Biochemist: The target is the central Cas2-like domain-containing protein of the PaaX-like transcriptional repressor type, from the Parcubacteria group: MSIIIVKTIKTMRGELMFKILSALEEGKDGMVDLLDNYLFDGIDRGLRRADEPKKELDEWEESEKREKEEQRQMSRRFYALVSYLERDGLVRKTMVSQSVFIKITGKGKDKLENLKTSIEKALPSPKYGNSPVSENKGVTIFTFDIPEKERNKRDWLRCALRSIGFEMIHKSVWTGKDGIPKDFLEDIKNLKLGDYIEIFQITRAGSLRKLM

The starting minibinder is: GLEEQARILEQKMQAAMARWGDAVREHYPLKAEYDATGSQDVKRQIDAVVKLLLRAVRIYFRARRRYRRVMRALN

In silico complex, binder last:
Amino acid sequence: MSIIIVKTIKTMRGELMFKILSALEEGKDGMVDLLDNYLFDGIDRGLRRADEPKKELDEWEESEKREKEEQRQMSRRFYALVSYLERDGLVRKTMVSQSVFIKITGKGKDKLENLKTSIEKALPSPKYGNSPVSENKGVTIFTFDIPEKERNKRDWLRCALRSIGFEMIHKSVWTGKDGIPKDFLEDIKNLKLGDYIEIFQITRAGSLRKLM
Amino acid sequence: GLEEQARILEQKMQAAMARWGDAVREHYPLKAEYDATGSQDVKRQIDAVVKLLLRAVRIYFRARRRYRRVMRALN
């Protein structure tokens, strides 16, 4: 079994490398789009409501300052890693009208497949049977805020949601008409993802019911 | 005190979840209309609703993390 494979995935560089190569294979090729994906793979941090009640959001400005500093640090790591990937021949840069575009190379695709194989061996299969038919006929909302250090579980989770027929509103917000398979919930629990996940249902009457 | 903080955080969570649910309900007919028409005006409305949704989700998870910290301190 694959202590070495899990170890490779869990290095800081390996985890970030997987994130960038995966986004490139998905068709994101602009440097700005890749950076946005790297920074905001999760809950969108770029939006503010101008009219938010001040009482409810008194700490909003302090949180915003902290998030900006985190973004600067992550941006520096991102650019450094892209340079590393280019030196290793995993990606190629091109310049079009002062915009930088990144393409994954054949060597980069091979590396990505090796990383995907390592993740699949360390995580349960993301394929589940059909969702149980919901007698409620409401909408099930599945949302998560999984930290960057757990990004391989986040990618697994998205594959699993796709396999049970859920549709993506956003990378971290998914909806479906049916229930959640029991074995999927069990795997979420075993992976210790419950602290980052919220699942609830909007009934046909419009009421909210938490499922987890 | 900690008990008052927990109550305030629960209220924030419930308000955020209600806004979250409202945004999802608004999204459904817009998505259906966009799939049928391809209208860029509808696409812009979808983008606006998704932005509000994500803001509500972030408020919820942030409040939930703080709530859990407060509850651990109370126990």
């Amino acid at each position: 079994m694959s202590i070495i494979i899990v170890k490779t995935i869990k290095t800081m560089r390996g985890e970030l490398m997987f994130k960038i190569l995966s986004a490139l294979e998905e068709g994101k090729d602009g440097m700005v789009d890749l950076l946005d994906n790297y920074l905001f793979d999760g809950i969108d941090r770029g939006l503010r409501r101008a009219d938010e009640p001040k009482k409810e959001l008194d700490e909003w400005e302090e949180s915003e300052k902290r998030e900006k500093e985190e973004q600067r640090q992550m941006s520096r790591r991102f650019y450094a890693l892209v340079s590393y990937l280019e030196r290793d021949g995993l990606v190629r840069k091109t310049m079009v009208s002062q915009s930088v575009f990144i393409k994954i190379t054949g060597k980069g695709k091979d590396k990505l497949e090796n990383l995907k194989t390592s993740i699949e061996k360390a995580l349960p299969s993301p394929k589940y049977g059909n969702s149980p038919v919901s007698e409620n006929k409401g909408v099930t909302i599945f949302t998560f805020d999984i930290p960057e250090k757990e990004r391989n579980k986040r990618d697994w989770l998205r594959c699993a949601l796709r396999s049970i027929g859920f549709e993506m509103i956003h990378k971290s917000v998914w909806t479906g008409k049916d229930g959640i398979p029991k074995d999927f919930l069990e795997d979420i629990k075993n992976l210790k993802l419950g602290d980052y996940i919220e699942i609830f249902q909007i009934t046909r009457a419009g009421s909210l019911r938490k499922l987890m | 005190g900690l008990e008052e903080q927990a109550r305030i955080l629960e209220q924030k969570m419930q308000a955020a979840m209600a806004r979250w649910g409202d945004a999802v309900r608004e999204h459904y007919p817009l998505k259906a209309e966009y799939d049928a028409t391809g209208s860029q005006d509808v696409k812009r409305q979808i983008d606006a609703v998704v932005k509000l949704l994500l803001r509500a989700v972030r408020i919820y998870f942030r409040a939930r993390r703080r709530y859990r910290r407060v509850m651990r301190a109370l126990n």

Where do they meet?

Structural biologist: Two binder helices lie against target strands bearing Val139, Ile141, Ile169, Phe200, Ile202 and Leu208. Nearby, the target's Asp145, Asp195 and Glu198 pair with arginines on binder helix 2. Every structure and effect here comes from computed predictions of the interface, not from measurement.

Biochemist: What does R64N do?

Structural biologist: Binder Arg64 forms a salt bridge with target Glu198 and hydrogen bonds to the backbone of Asp195 and Ile197. With asparagine, predicted affinity decreases. No reliable binding pose emerges, but a short, neutral side chain probably cannot reproduce that network.

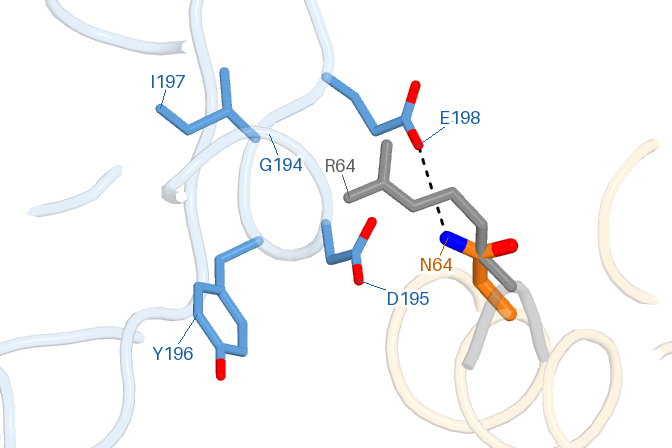
R64N near target Asp195, Ile197 and Glu198, with the old side chain gray, the new one orange and target residues blue. The close-ups each come from a single predicted structure, whose polar contacts are dashed; some don't hold up in repeat predictions, and the text doesn't count them.

Biochemist: What about V50M, also on helix 2?

Structural biologist: Val50 only grazes target Ile169. The replacement underperforms in silico. Methionine reaches target Ile169 and His170, but the binder shifts and its Leu53 loses Ile169, so the longer side chain may displace a useful neighbor.

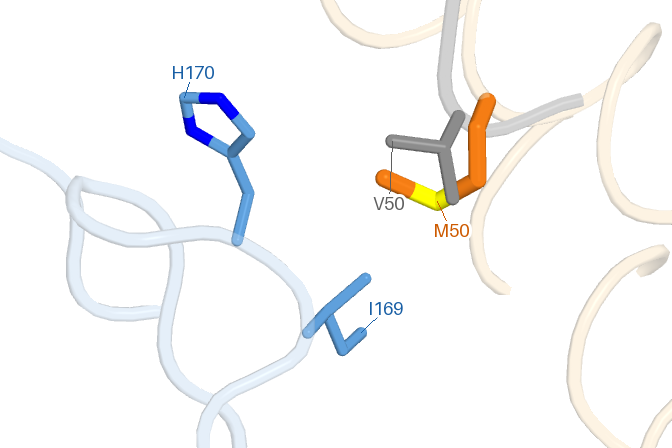
V50M beside target Ile169 and His170.

Biochemist: And R58I?

Structural biologist: Arg58, on helix 2, pairs with target Glu67. This variant is predicted to bind more weakly. Its placement is uncertain, though losing the salt bridge is a plausible cause.

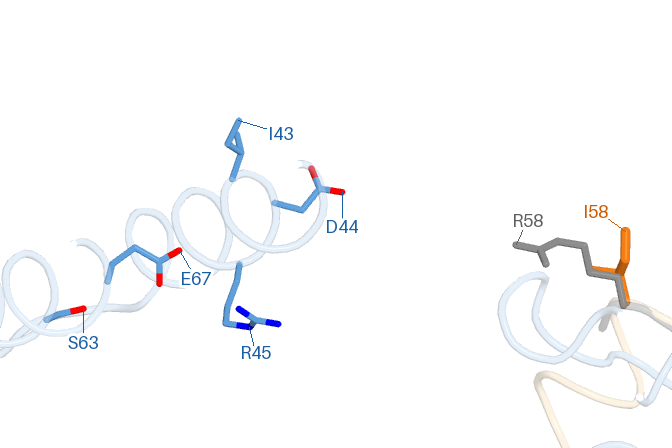
R58I with target Ile43, Ser63 and Glu67.

Biochemist: How does R25M fare on helix 1?

Structural biologist: Arg25 brushes target Ile202 and Gly206. Predicted affinity increases, and R25M enters the parent sequence, the best design so far, on which each step builds. In a shifted pose, methionine rests on target Val139 and Ile202, while binder Met17 gains contact with Glu198. A flexible, nonpolar side chain likely suits this hydrophobic patch better than a charged one.

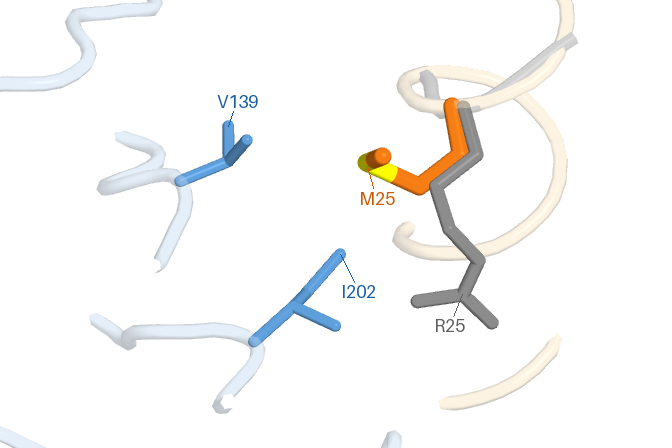
R25M by target Val139 and Ile202, with the old binder overlaid on the new pose.

Biochemist: What happens next door with V24Y?

Structural biologist: Val24 sits against target Ile141, Ile169 and Thr175. Tyrosine is expected to hurt. It keeps those partners and adds Val139 and Ile202, but binder Met25 loses Val139, and binder Met17 and Trp20 lose Glu198. The ring seems to gain its contacts at its neighbors' expense.

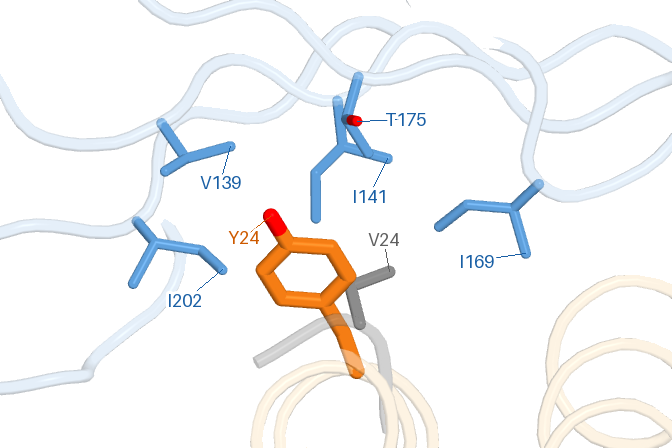
V24Y among target Val139, Ile141, Ile169, Thr175 and Ile202.

Biochemist: And M25W?

Structural biologist: Met25 covers target Val139 and Ile202. The tryptophan version is predicted to bind worse. It also reaches target Gly138, Thr203 and Arg204, but the pose moves. Although binder Arg65 gains a salt bridge to Asp145, Met17 and Trp20 leave target Glu198, and Val57 leaves target Thr143. The bulk probably disturbs how both helices sit.

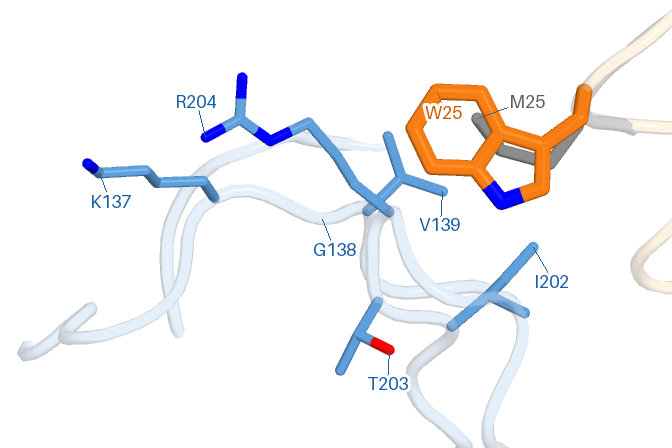
M25W near target Gly138, Val139 and Ile202 through Arg204, with the old binder overlaid on the new pose.

Biochemist: What does V24E give?

Structural biologist: It replaces the valine touching target Ile141, Ile169 and Thr175, and predicted affinity decreases sharply. There is no dependable pose to inspect. The likely cost is stripping water from a charged group in largely nonpolar surroundings.

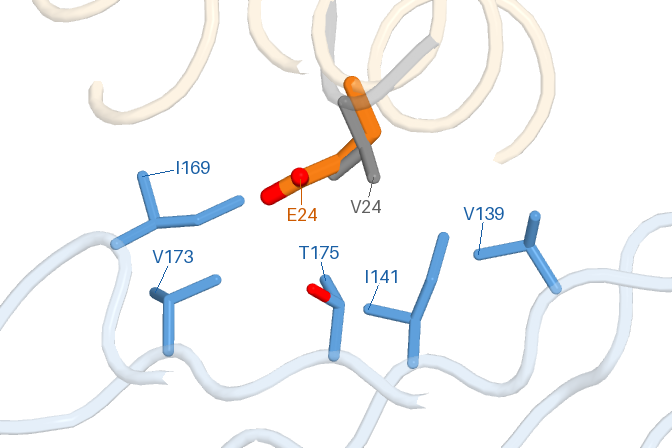
V24E overlaid on the earlier design's pose, near target Ile141, Ile169 and Thr175.

Biochemist: How about L53D on helix 2?

Structural biologist: Leu53 nestles against target Ile169 and Val173. The variant is predicted to bind far more weakly and cannot be placed with confidence. Aspartate presumably both removes hydrophobic packing and puts a charge against nonpolar side chains.

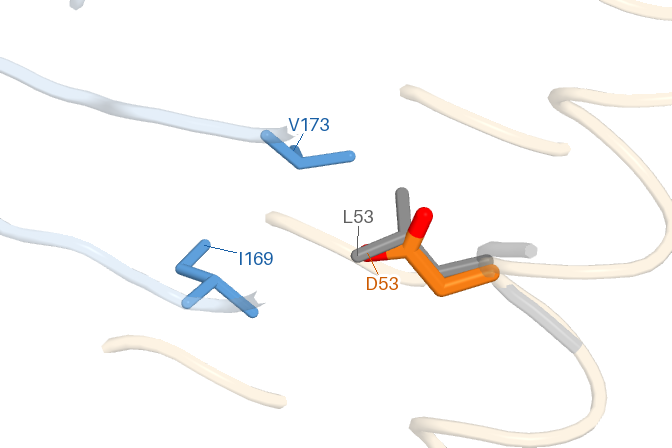
L53D overlaid on the earlier design's pose, beside target Ile169 and Val173.

Biochemist: And L53A?

Structural biologist: This step changes the same leucine, over target Ile169 and Val173. It underperforms the parent sequence in silico. Alanine makes no consistent target contact, and binder Val57 loses Thr143, though binder Lys31 picks up Glu167. Since no charge is introduced, leucine's packing itself appears to matter.

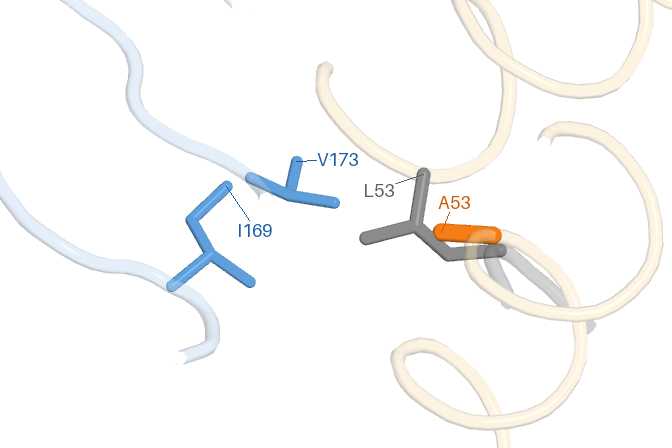
L53A with target Ile169 and Val173.

Biochemist: What comes of M17L on helix 1?

Structural biologist: Met17 spans target Glu198, Phe200, Leu208 and Lys210. The replacement is expected to hurt. Leucine retains only Phe200 and Leu208, the binder shifts, and its Val24 loses Thr175. Methionine's longer, unbranched chain may follow this surface better.

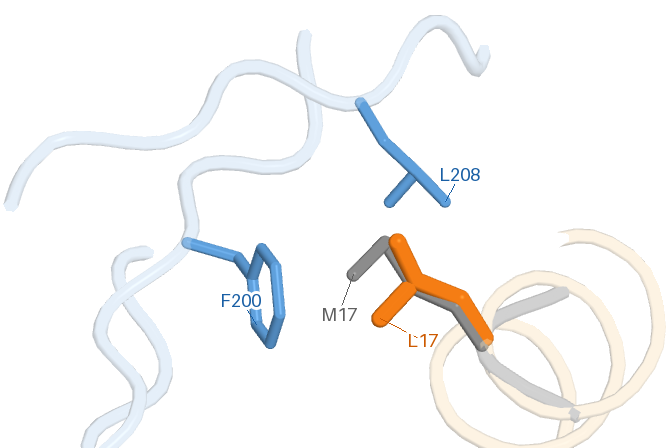
M17L by target Phe200 and Leu208, with the old binder overlaid on the new pose.

Biochemist: What about V24Q?

Structural biologist: Relative to valine against target Ile141, Ile169 and Thr175, predicted affinity is about unchanged, so Val24 stays. Glutamine touches Ile141 and Ile202 in a shifted pose, with contacts both gained and lost elsewhere. It resembles glutamate in size, which suggests that charge is the main problem with V24E.

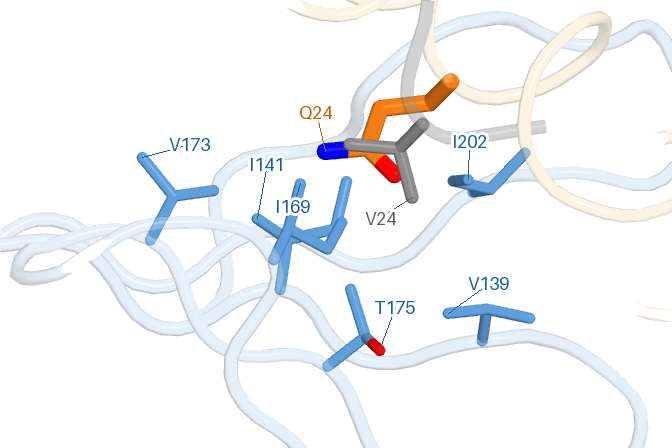
V24Q among target Ile141, Ile169, Thr175 and Ile202.

Biochemist: And W20I?

Structural biologist: Trp20, on helix 1, lies across target Ile141, Thr143, Glu198 and Phe200. This variant is predicted to bind much more tightly and becomes the parent sequence. Isoleucine keeps just Ile141 and Phe200, while binder Tyr60 gains Phe200 and binder Met17 loses Glu198. A compact side chain may let the helices settle more comfortably, but the contacts alone don't explain so large a gain.

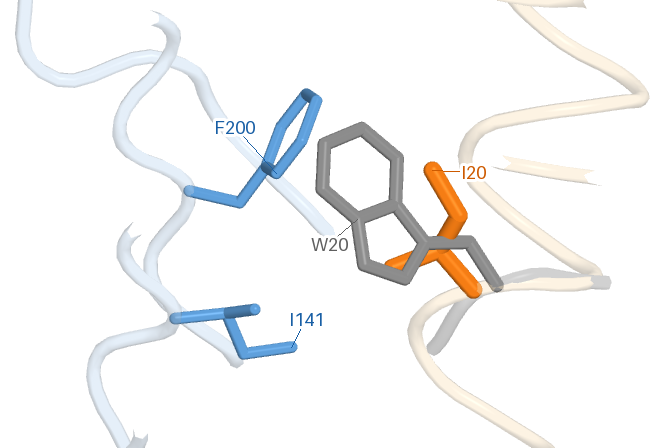
W20I by target Ile141 and Phe200, with the old binder overlaid on the new pose.

Biochemist: What does R55K do on helix 2?

Structural biologist: Arg55 has only a glancing contact with target Asp51 here. Lysine performs about equally in silico and is not kept. The pose shifts and lysine finds no stable partner, so that contact probably contributes little.

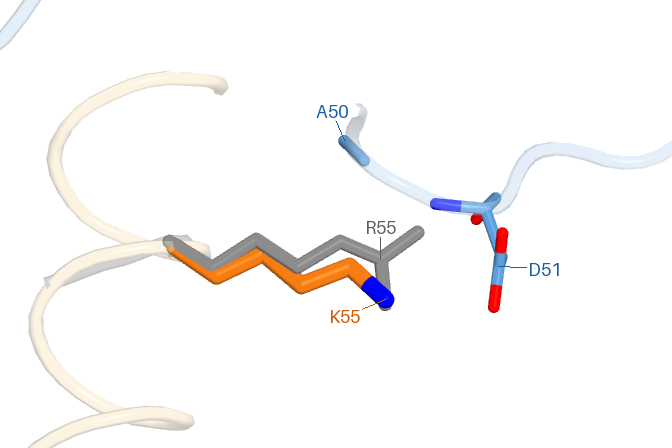
R55K near target Ala50 and Asp51, with the old binder overlaid on the new pose.

Biochemist: And K51R, a turn away?

Structural biologist: The binder's Lys51 has no persistent target contact. The replacement is expected neither to help nor to hurt, and lysine stays. Arginine doesn't engage the target either, and the charge is conserved, which likely explains the result.

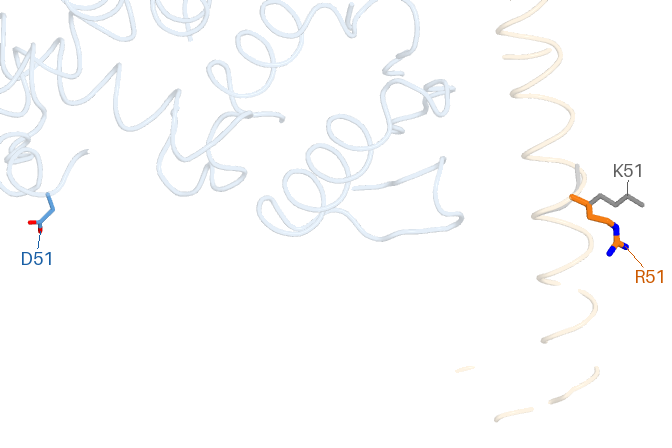
Binder replacement K51R near the target's Asp51.

Biochemist: How does G21Y fare?

Structural biologist: Gly21, on helix 1, scarcely reaches target Ile141, Ile202 and Leu208. With tyrosine the design is predicted to bind better, and the replacement is kept. The ring lies against target Ile202, Gly206, Ser207 and Leu208. Binder Ile20 trades Ile141 for Leu208, while binder Val24 loses Thr175 and Met25 loses Ile202. Filling the space left by glycine apparently outweighs those losses, and tyrosine may also steady the helix.

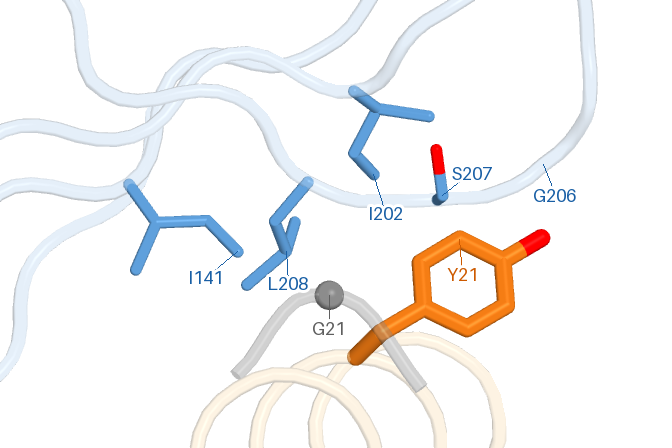
G21Y with target Ile141, Ile202, Gly206, Ser207 and Leu208.

Biochemist: Which design comes out best overall?

Structural biologist: W20I/G21Y/R25M, which has a confidently modelled interface and is predicted to bind far better than the start. Its sequence is: GLEEQARILEQKMQAAMARIYDAVMEHYPLKAEYDATGSQDVKRQIDAVVKLLLRAVRIYFRARRRYRRVMRALN

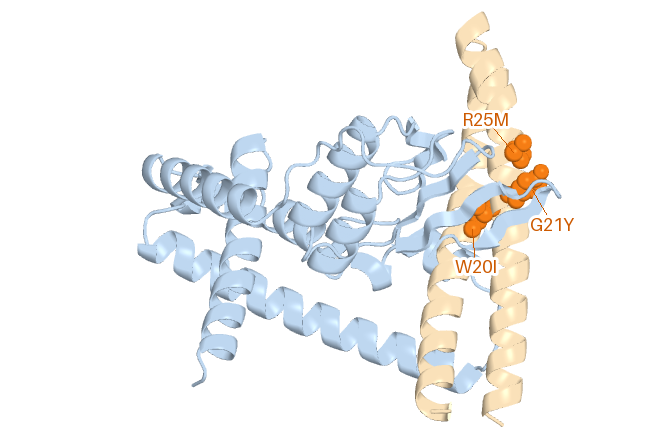
The final complex, with the target pale blue, the binder pale orange and the W20I/G21Y/R25M side chains as orange spheres.

Biochemist: So what does this target want from a binder?

Structural biologist: The predictions favor well-fitted, largely nonpolar side chains over its strands. On binder helix 1, that means flexible Met17 and compact Ile20 against target Phe200 and Leu208, aromatic Tyr21 by Ile202, a modest, uncharged residue at 24, and methionine rather than arginine or tryptophan at 25.

On helix 2, they favor a small Val50, Leu53 against target Ile169 and Val173, and arginine at 58 and 64, the latter engaging Glu198 and nearby backbone. Binder Tyr28, Tyr60, Phe61, Arg65 and Arg68 also line the modelled interface, though no replacement probes them.

They disfavor negative charge at binder positions 24 and 53, trimming Leu53, and large rings at 24 or 25. Added bulk is expected to help where there is room for it, but touching more of the target does not by itself raise predicted affinity.